Target, a Cro/CI family transcriptional regulator from Betaproteobacteria: MQLKEYCAHERGRQRAIAEKIGIAYAYMNQIVTGHRPIPIEYCASIELATDGEVTRQEMRPDDWHKIWPELAG

Starting antibody Fv: VH: EVQLVQSGAEVKEPGSSVKVSCKASGGTFSDYGISWVRQAPGQGLEWMGVINLFLRKANYAQKFQGRVTITADESTTTVYMELSSLRSDDTALYYCARRGYIYDDSDSGHITFAPWGQGTLVTVSS VL: AIRMTQSPSSLSASVGDRVTITCRASQSIDDELNWYQQKPGKAPKVLIYGASNLQSGVPSRFSGSGSGTDFTLTISRLQPEDFATYYCQQYEFLTASFGGGTKVEIK

The site centred on the target's G22–I23–A24 loop and its flanking helices, which carried R15, A18–I21 and Y25–Y27, and extended to a helical surface from E41 to A49. Heavy CDR-H2 and CDR-H3 met the loop and its neighbours, while the light chain reached Y27, Q30, R36, P39 and Y42. Numbering is sequential along each chain; antibody residues are labelled heavy or light, and unlabelled residues are the target's. All structures and binding changes were computational predictions, with nothing measured experimentally. Each variant was compared with the parent sequence, the best design up to that point.

The first variant was heavy G109M + light E92G. The glycine, in CDR-H3, made a backbone-to-backbone hydrogen bond with Y25, and the glutamate, in CDR-L3, formed a salt bridge with R36. Predicted affinity decreased sharply. The complex could not be modelled reliably, and either crowding near Y25 or the missing charge could have been responsible.

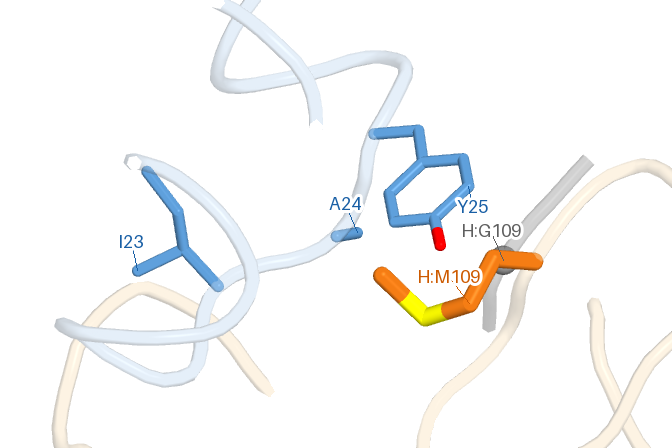
Heavy G109M near target I23, A24 and Y25, overlaid on the parent pose, with the old side chain gray, the new one orange and target residues blue. Only one of the repeated predictions is pictured each time, with dashes for its possible hydrogen bonds; a bond that most other predictions lack is treated as absent in the text.

Heavy G109L changed the same Y25-bonded glycine on its own. Computed binding went far down, with no dependable pose. Leucine retains the backbone groups needed for that bond, so the likelier problem was its bulk or the loss of a conformation accessible to glycine.

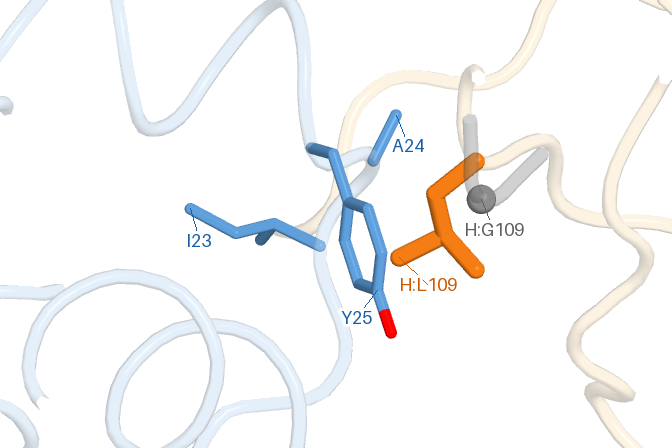
Heavy G109L overlaid on the parent pose, with target I23, A24 and Y25.

Heavy S108E replaced the adjacent serine, which only grazed Y25. Predicted affinity was essentially unchanged, and the change was not kept. The glutamate hydrogen-bonded to the A26 backbone while heavy Y101 lost its bond to the E19 backbone, a trade that may have cancelled out.

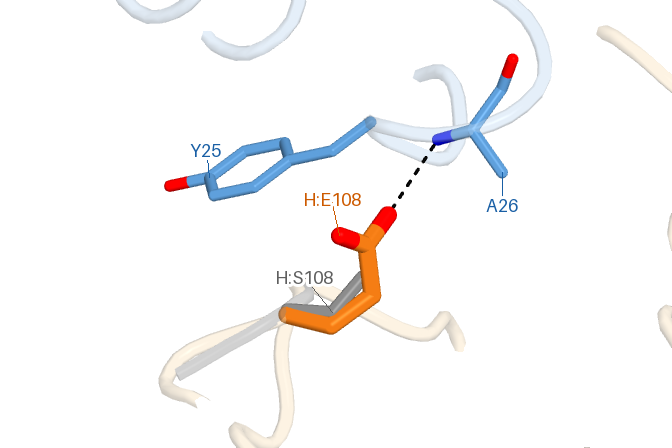
Heavy S108E with target Y25 and A26.

In CDR-H2, heavy N52Y removed an asparagine that hydrogen-bonded to the backbone of K20 and I21. There was a large decrease in predicted affinity, and the binding mode became uncertain. A short amide suits the exposed carbonyls at a helix end, whereas tyrosine probably held its hydroxyl too far out.

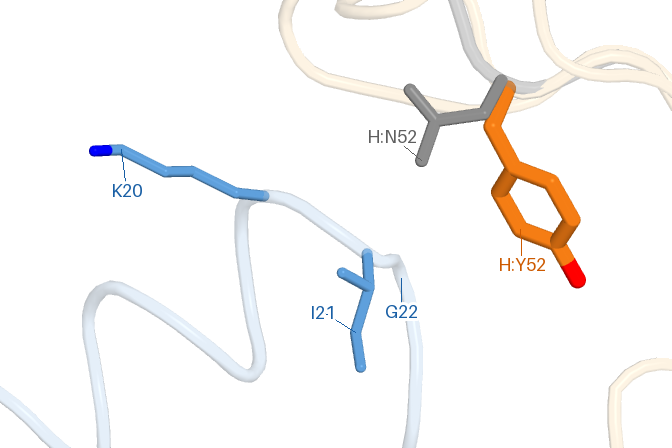
Heavy N52Y overlaid on the parent pose, with target K20, I21 and G22.

Heavy I111M altered a CDR-H3 residue that rested against I23. Computed binding went down steeply. No trustworthy pose emerged, but the result suggested that hydrophobicity was insufficient and that a long, flexible chain fitted poorly here.

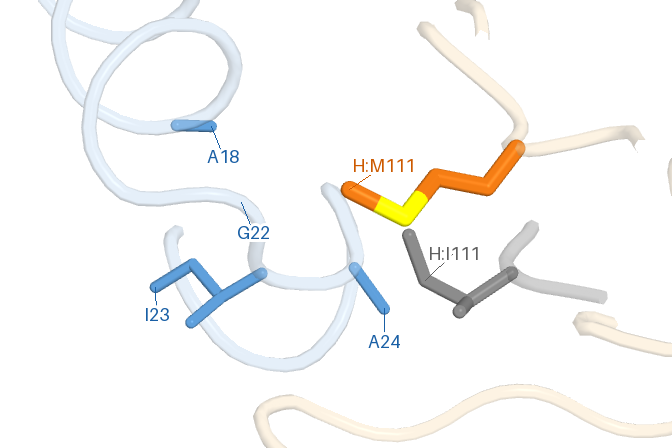
Heavy I111M with target A18, G22, I23 and A24.

Heavy S108R placed a positive charge at the serine that brushed Y25. Predicted affinity decreased greatly, leaving the antibody's placement unresolved. Since glutamate had been tolerated, charge was a plausible cause: arginine might have disturbed the neighbouring salt bridge between heavy D107 and R15.

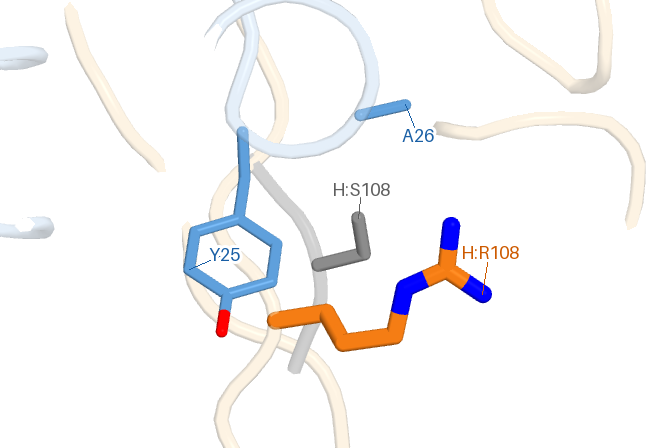
Heavy S108R with target Y25 and A26.

Heavy N52I exchanged the amide bonded to K20 and I21 for a hydrocarbon of similar size. Computed binding went far down, again without a reliable pose. Isoleucine cannot hydrogen-bond through its side chain, so this result and the tyrosine one both pointed to a need for a compact polar group.

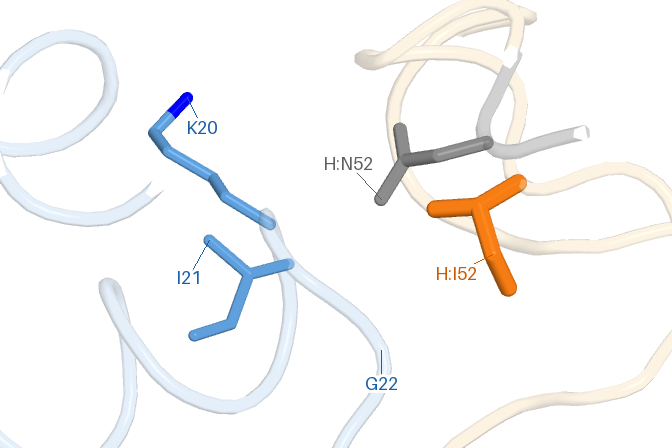
Heavy N52I with target K20, I21 and G22.

Heavy I111S made the residue lying against I23 small and polar. Predicted affinity decreased. The modelled arrangement was uncertain, though serine presumably offered too little nonpolar surface to cover the target's isoleucine.

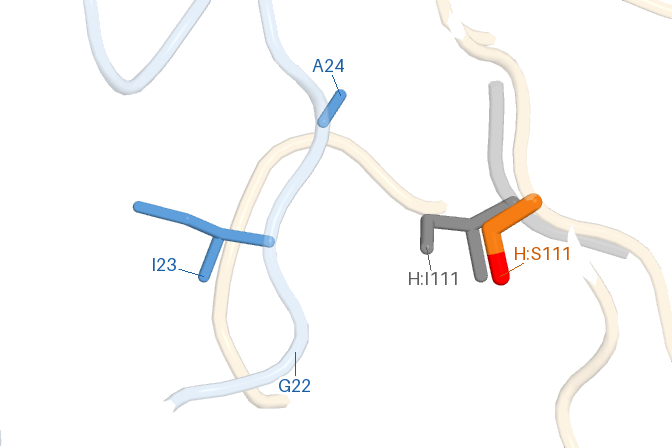
Heavy I111S overlaid on the parent pose, with target G22, I23 and A24.

Heavy Y101G + light Y91K replaced two tyrosines. The heavy one, in CDR-H3, lay across E19, G22, I23 and Y25 and hydrogen-bonded to the backbone of A18, E19 and I23; the light one, in CDR-L3, only skimmed A24. Computed binding went down, and no pose was well defined. Loss of the central ring was the more obvious explanation, but the lysine's effect could not be separated from it.

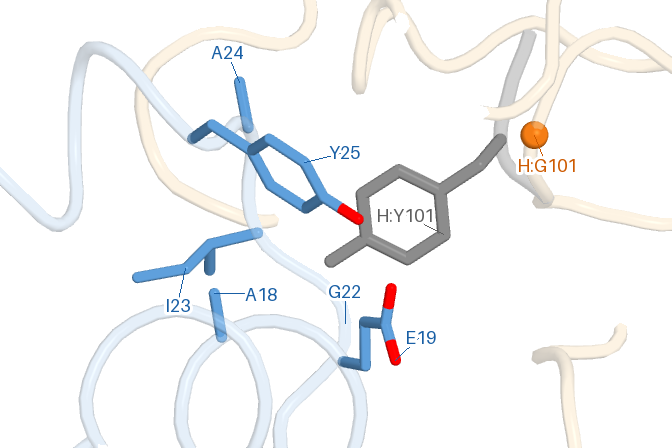
Heavy Y101G overlaid on the parent pose, with target A18, E19 and G22 through Y25.

Heavy L55A shortened a CDR-H2 leucine that contacted I21 and S45. Predicted affinity stayed about level, and the parent sequence was retained. Alanine made only marginal contact with S45 and L48. Heavy F54 gained contact with L48 and A49, and light Y91 with A24, perhaps compensating as light F93 left P39 and Y42 and heavy Y101 lost its E19 hydrogen bond.

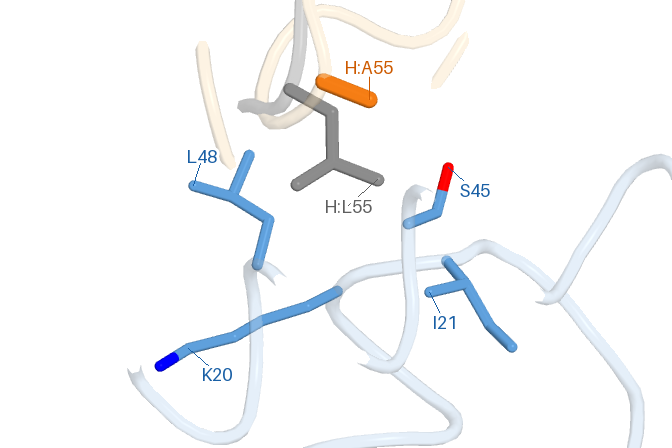
Heavy L55A with target K20, I21, S45 and L48.

Light D31G removed a CDR-L1 aspartate that had no persistent contact with the target. Predicted affinity increased, and this variant became the parent sequence. Glycine made no steady contact either, and heavy Y101 lost its bond to the E19 backbone, so the contacts did not explain the gain. Altered loop flexibility or charge might have contributed.

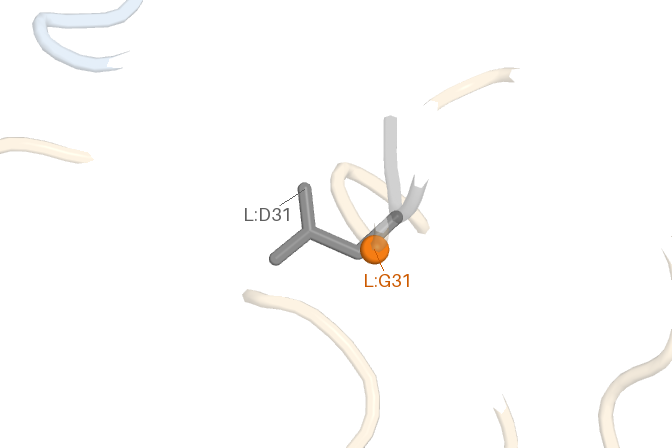
Light D31G, with no target residue close enough to be drawn.

Heavy R99W + Y101F changed two CDR-H3 residues. The arginine hydrogen-bonded to the G22 backbone, while the tyrosine bonded to the backbone of A18 and I23 and touched E19, I23 and Y25. Computed binding went up, and both changes were carried forward. Tryptophan lay against G22, and phenylalanine covered E19, G22, I23 and Y25. Heavy I111 also reached G22, light F93 shifted from P39 to S45, and light D30 gave up its Q30 hydrogen bond and took over the R36 salt bridge from light E92. Glycine leaves the backbone open to flat rings, so closer packing may have outweighed the lost hydrogen bonds, although neither change could be credited alone.

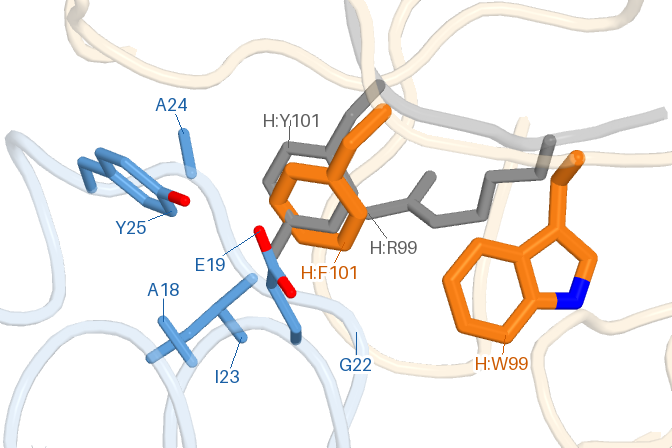
Heavy R99W + Y101F with target A18, E19 and G22 through Y25.

Heavy G109M + I111L combined changes at the glycine bonded to Y25 and the isoleucine now touching G22 and I23. Predicted affinity decreased sharply, and the pose could not be established. The loss resembled earlier replacements of heavy G109 and left the leucine's own effect unknown.

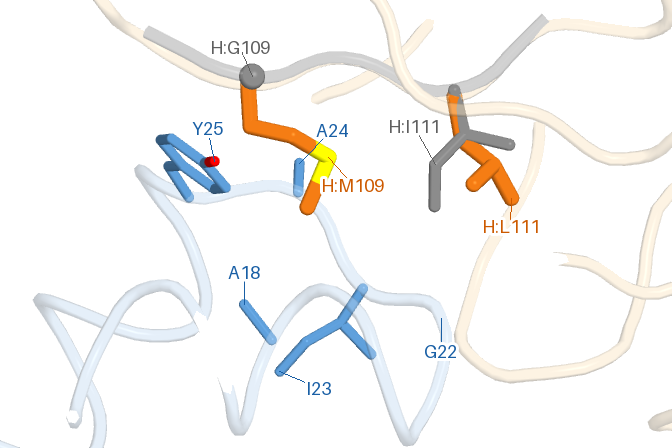
Heavy G109M + I111L overlaid on the parent pose, with target A18 and G22 through Y25.

Light E92F replaced a glutamate that by now only brushed Y27 and Y42. Computed binding went down. The ring contacted Y27 and R36, and hydrogen bonds appeared from heavy K57 to the E41 backbone, heavy W99 to the G22 backbone and light D30 to Q30. However, heavy I111 lost G22 and light F93 lost E41 and S45, suggesting that the added contacts came at the expense of more useful packing.

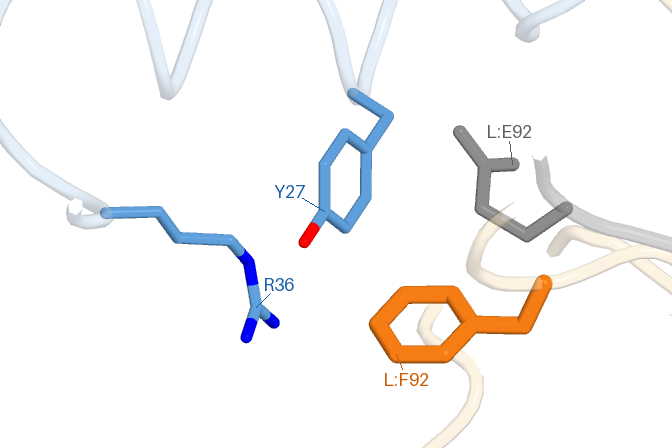
Light E92F with target Y27 and R36, the old binder overlaid on the new pose.

Heavy K57R + G109Y altered a CDR-H2 lysine at the fringe of E41 and S45, together with the glycine bonded to Y25. The decrease in predicted affinity was large. Arginine remained as peripheral as lysine. Tyrosine contacted R15, A18 and Y25 and bonded to the backbone of I23 and Y25, while heavy F54 gained L48 and heavy Y103 gained R15 and E19. Yet heavy F101 lost G22, I23 and Y25, so the new ring probably displaced it, though this change was not tested alone.

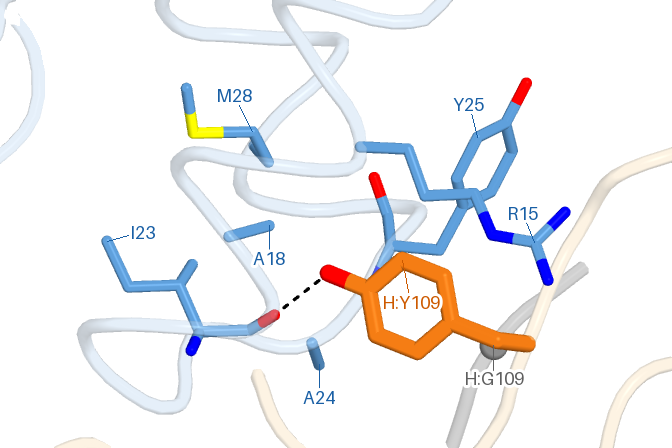
Heavy G109Y with target R15, A18, I23, A24, Y25 and M28.

Heavy A114G + light F93Y paired a CDR-H3 position lacking stable target contact with a CDR-L3 ring that touched I21, I23, E41, Y42 and S45. Computed binding held roughly steady, and neither change was adopted. Glycine stayed clear of the target. Tyrosine kept most of the packing and hydrogen-bonded to S45 and the E41 backbone, bonds that may only have repaid the cost of taking its hydroxyl out of water.

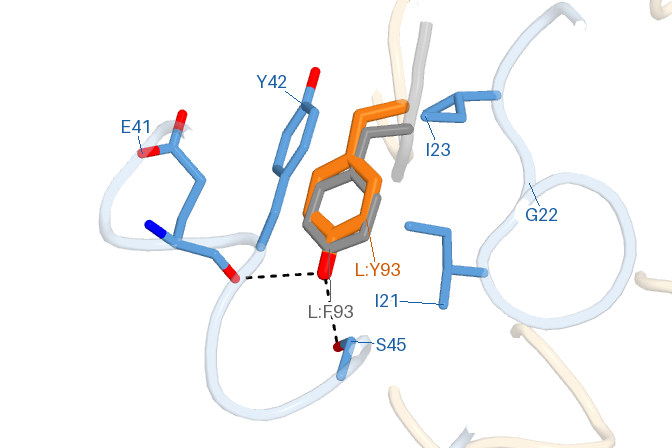
Light F93Y with target I21, G22, I23, E41, Y42 and S45.

Heavy I111L, made alone, moved the branch point of the side chain against G22 and I23. Predicted affinity increased, and the change was kept. Leucine touched the same residues, so a subtler improvement in shape was the likely reason. Methionine and serine had both lowered computed binding in an earlier parent sequence, consistent with a preference for a branched hydrophobe. The result also implicated heavy G109M in the loss seen when the two were combined.

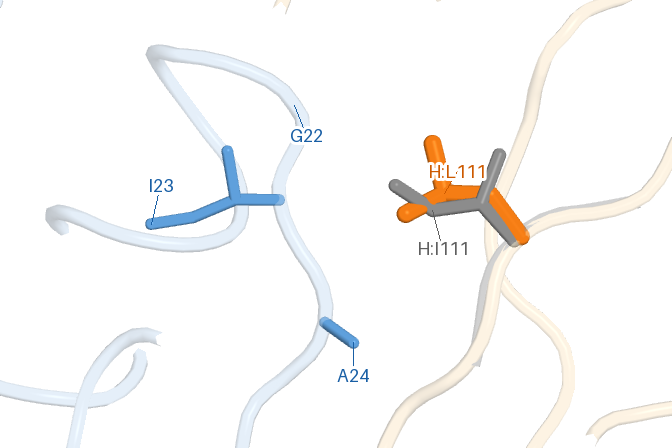
Heavy I111L with target G22, I23 and A24.

The best design carried heavy R99W + Y101F + I111L and light D31G. Its predicted affinity was far higher than that of the starting antibody, although confidence in the modelled interface was only moderate.

Final antibody Fv: VH: EVQLVQSGAEVKEPGSSVKVSCKASGGTFSDYGISWVRQAPGQGLEWMGVINLFLRKANYAQKFQGRVTITADESTTTVYMELSSLRSDDTALYYCARWGFIYDDSDSGHLTFAPWGQGTLVTVSS VL: AIRMTQSPSSLSASVGDRVTITCRASQSIDGELNWYQQKPGKAPKVLIYGASNLQSGVPSRFSGSGSGTDFTLTISRLQPEDFATYYCQQYEFLTASFGGGTKVEIK

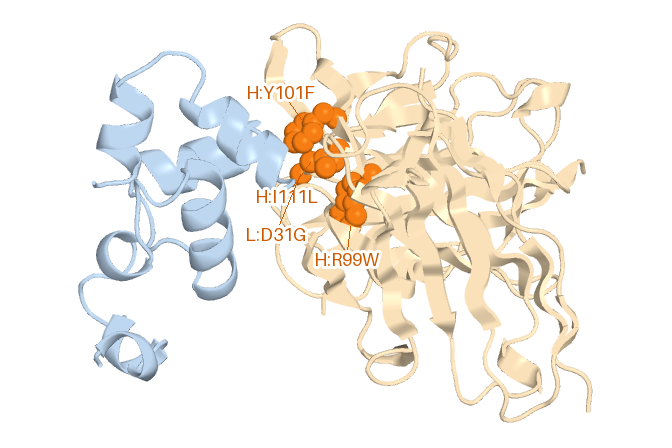
The final complex, with the target pale blue, the antibody pale orange and side chains differing from the start shown as orange spheres.

Overall, the predictions favored close nonpolar coverage of the target's G22–I23 loop, from an aromatic ring at heavy 101 and leucine at heavy 111. Tryptophan at heavy 99 arrived with that ring but had no steady contact in the final model. Around this core, they favored asparagine at heavy 52 for the K20 and I21 backbone, and glycine at heavy 109 against Y25. An aromatic residue at light 93 spanned I21, I23 and the E41–S45 surface, and glycine was preferred to aspartate at light 31. Heavy F54, heavy Y103 and the salt bridge from heavy D107 to R15 also persisted, but were never varied. The changes to avoid were bulk at heavy 109, loss of the amide at heavy 52, arginine at heavy 108, methionine or serine at heavy 111, and phenylalanine at light 92. Added hydrogen bonds did not by themselves raise predicted affinity, least of all when packing on the central loop was lost.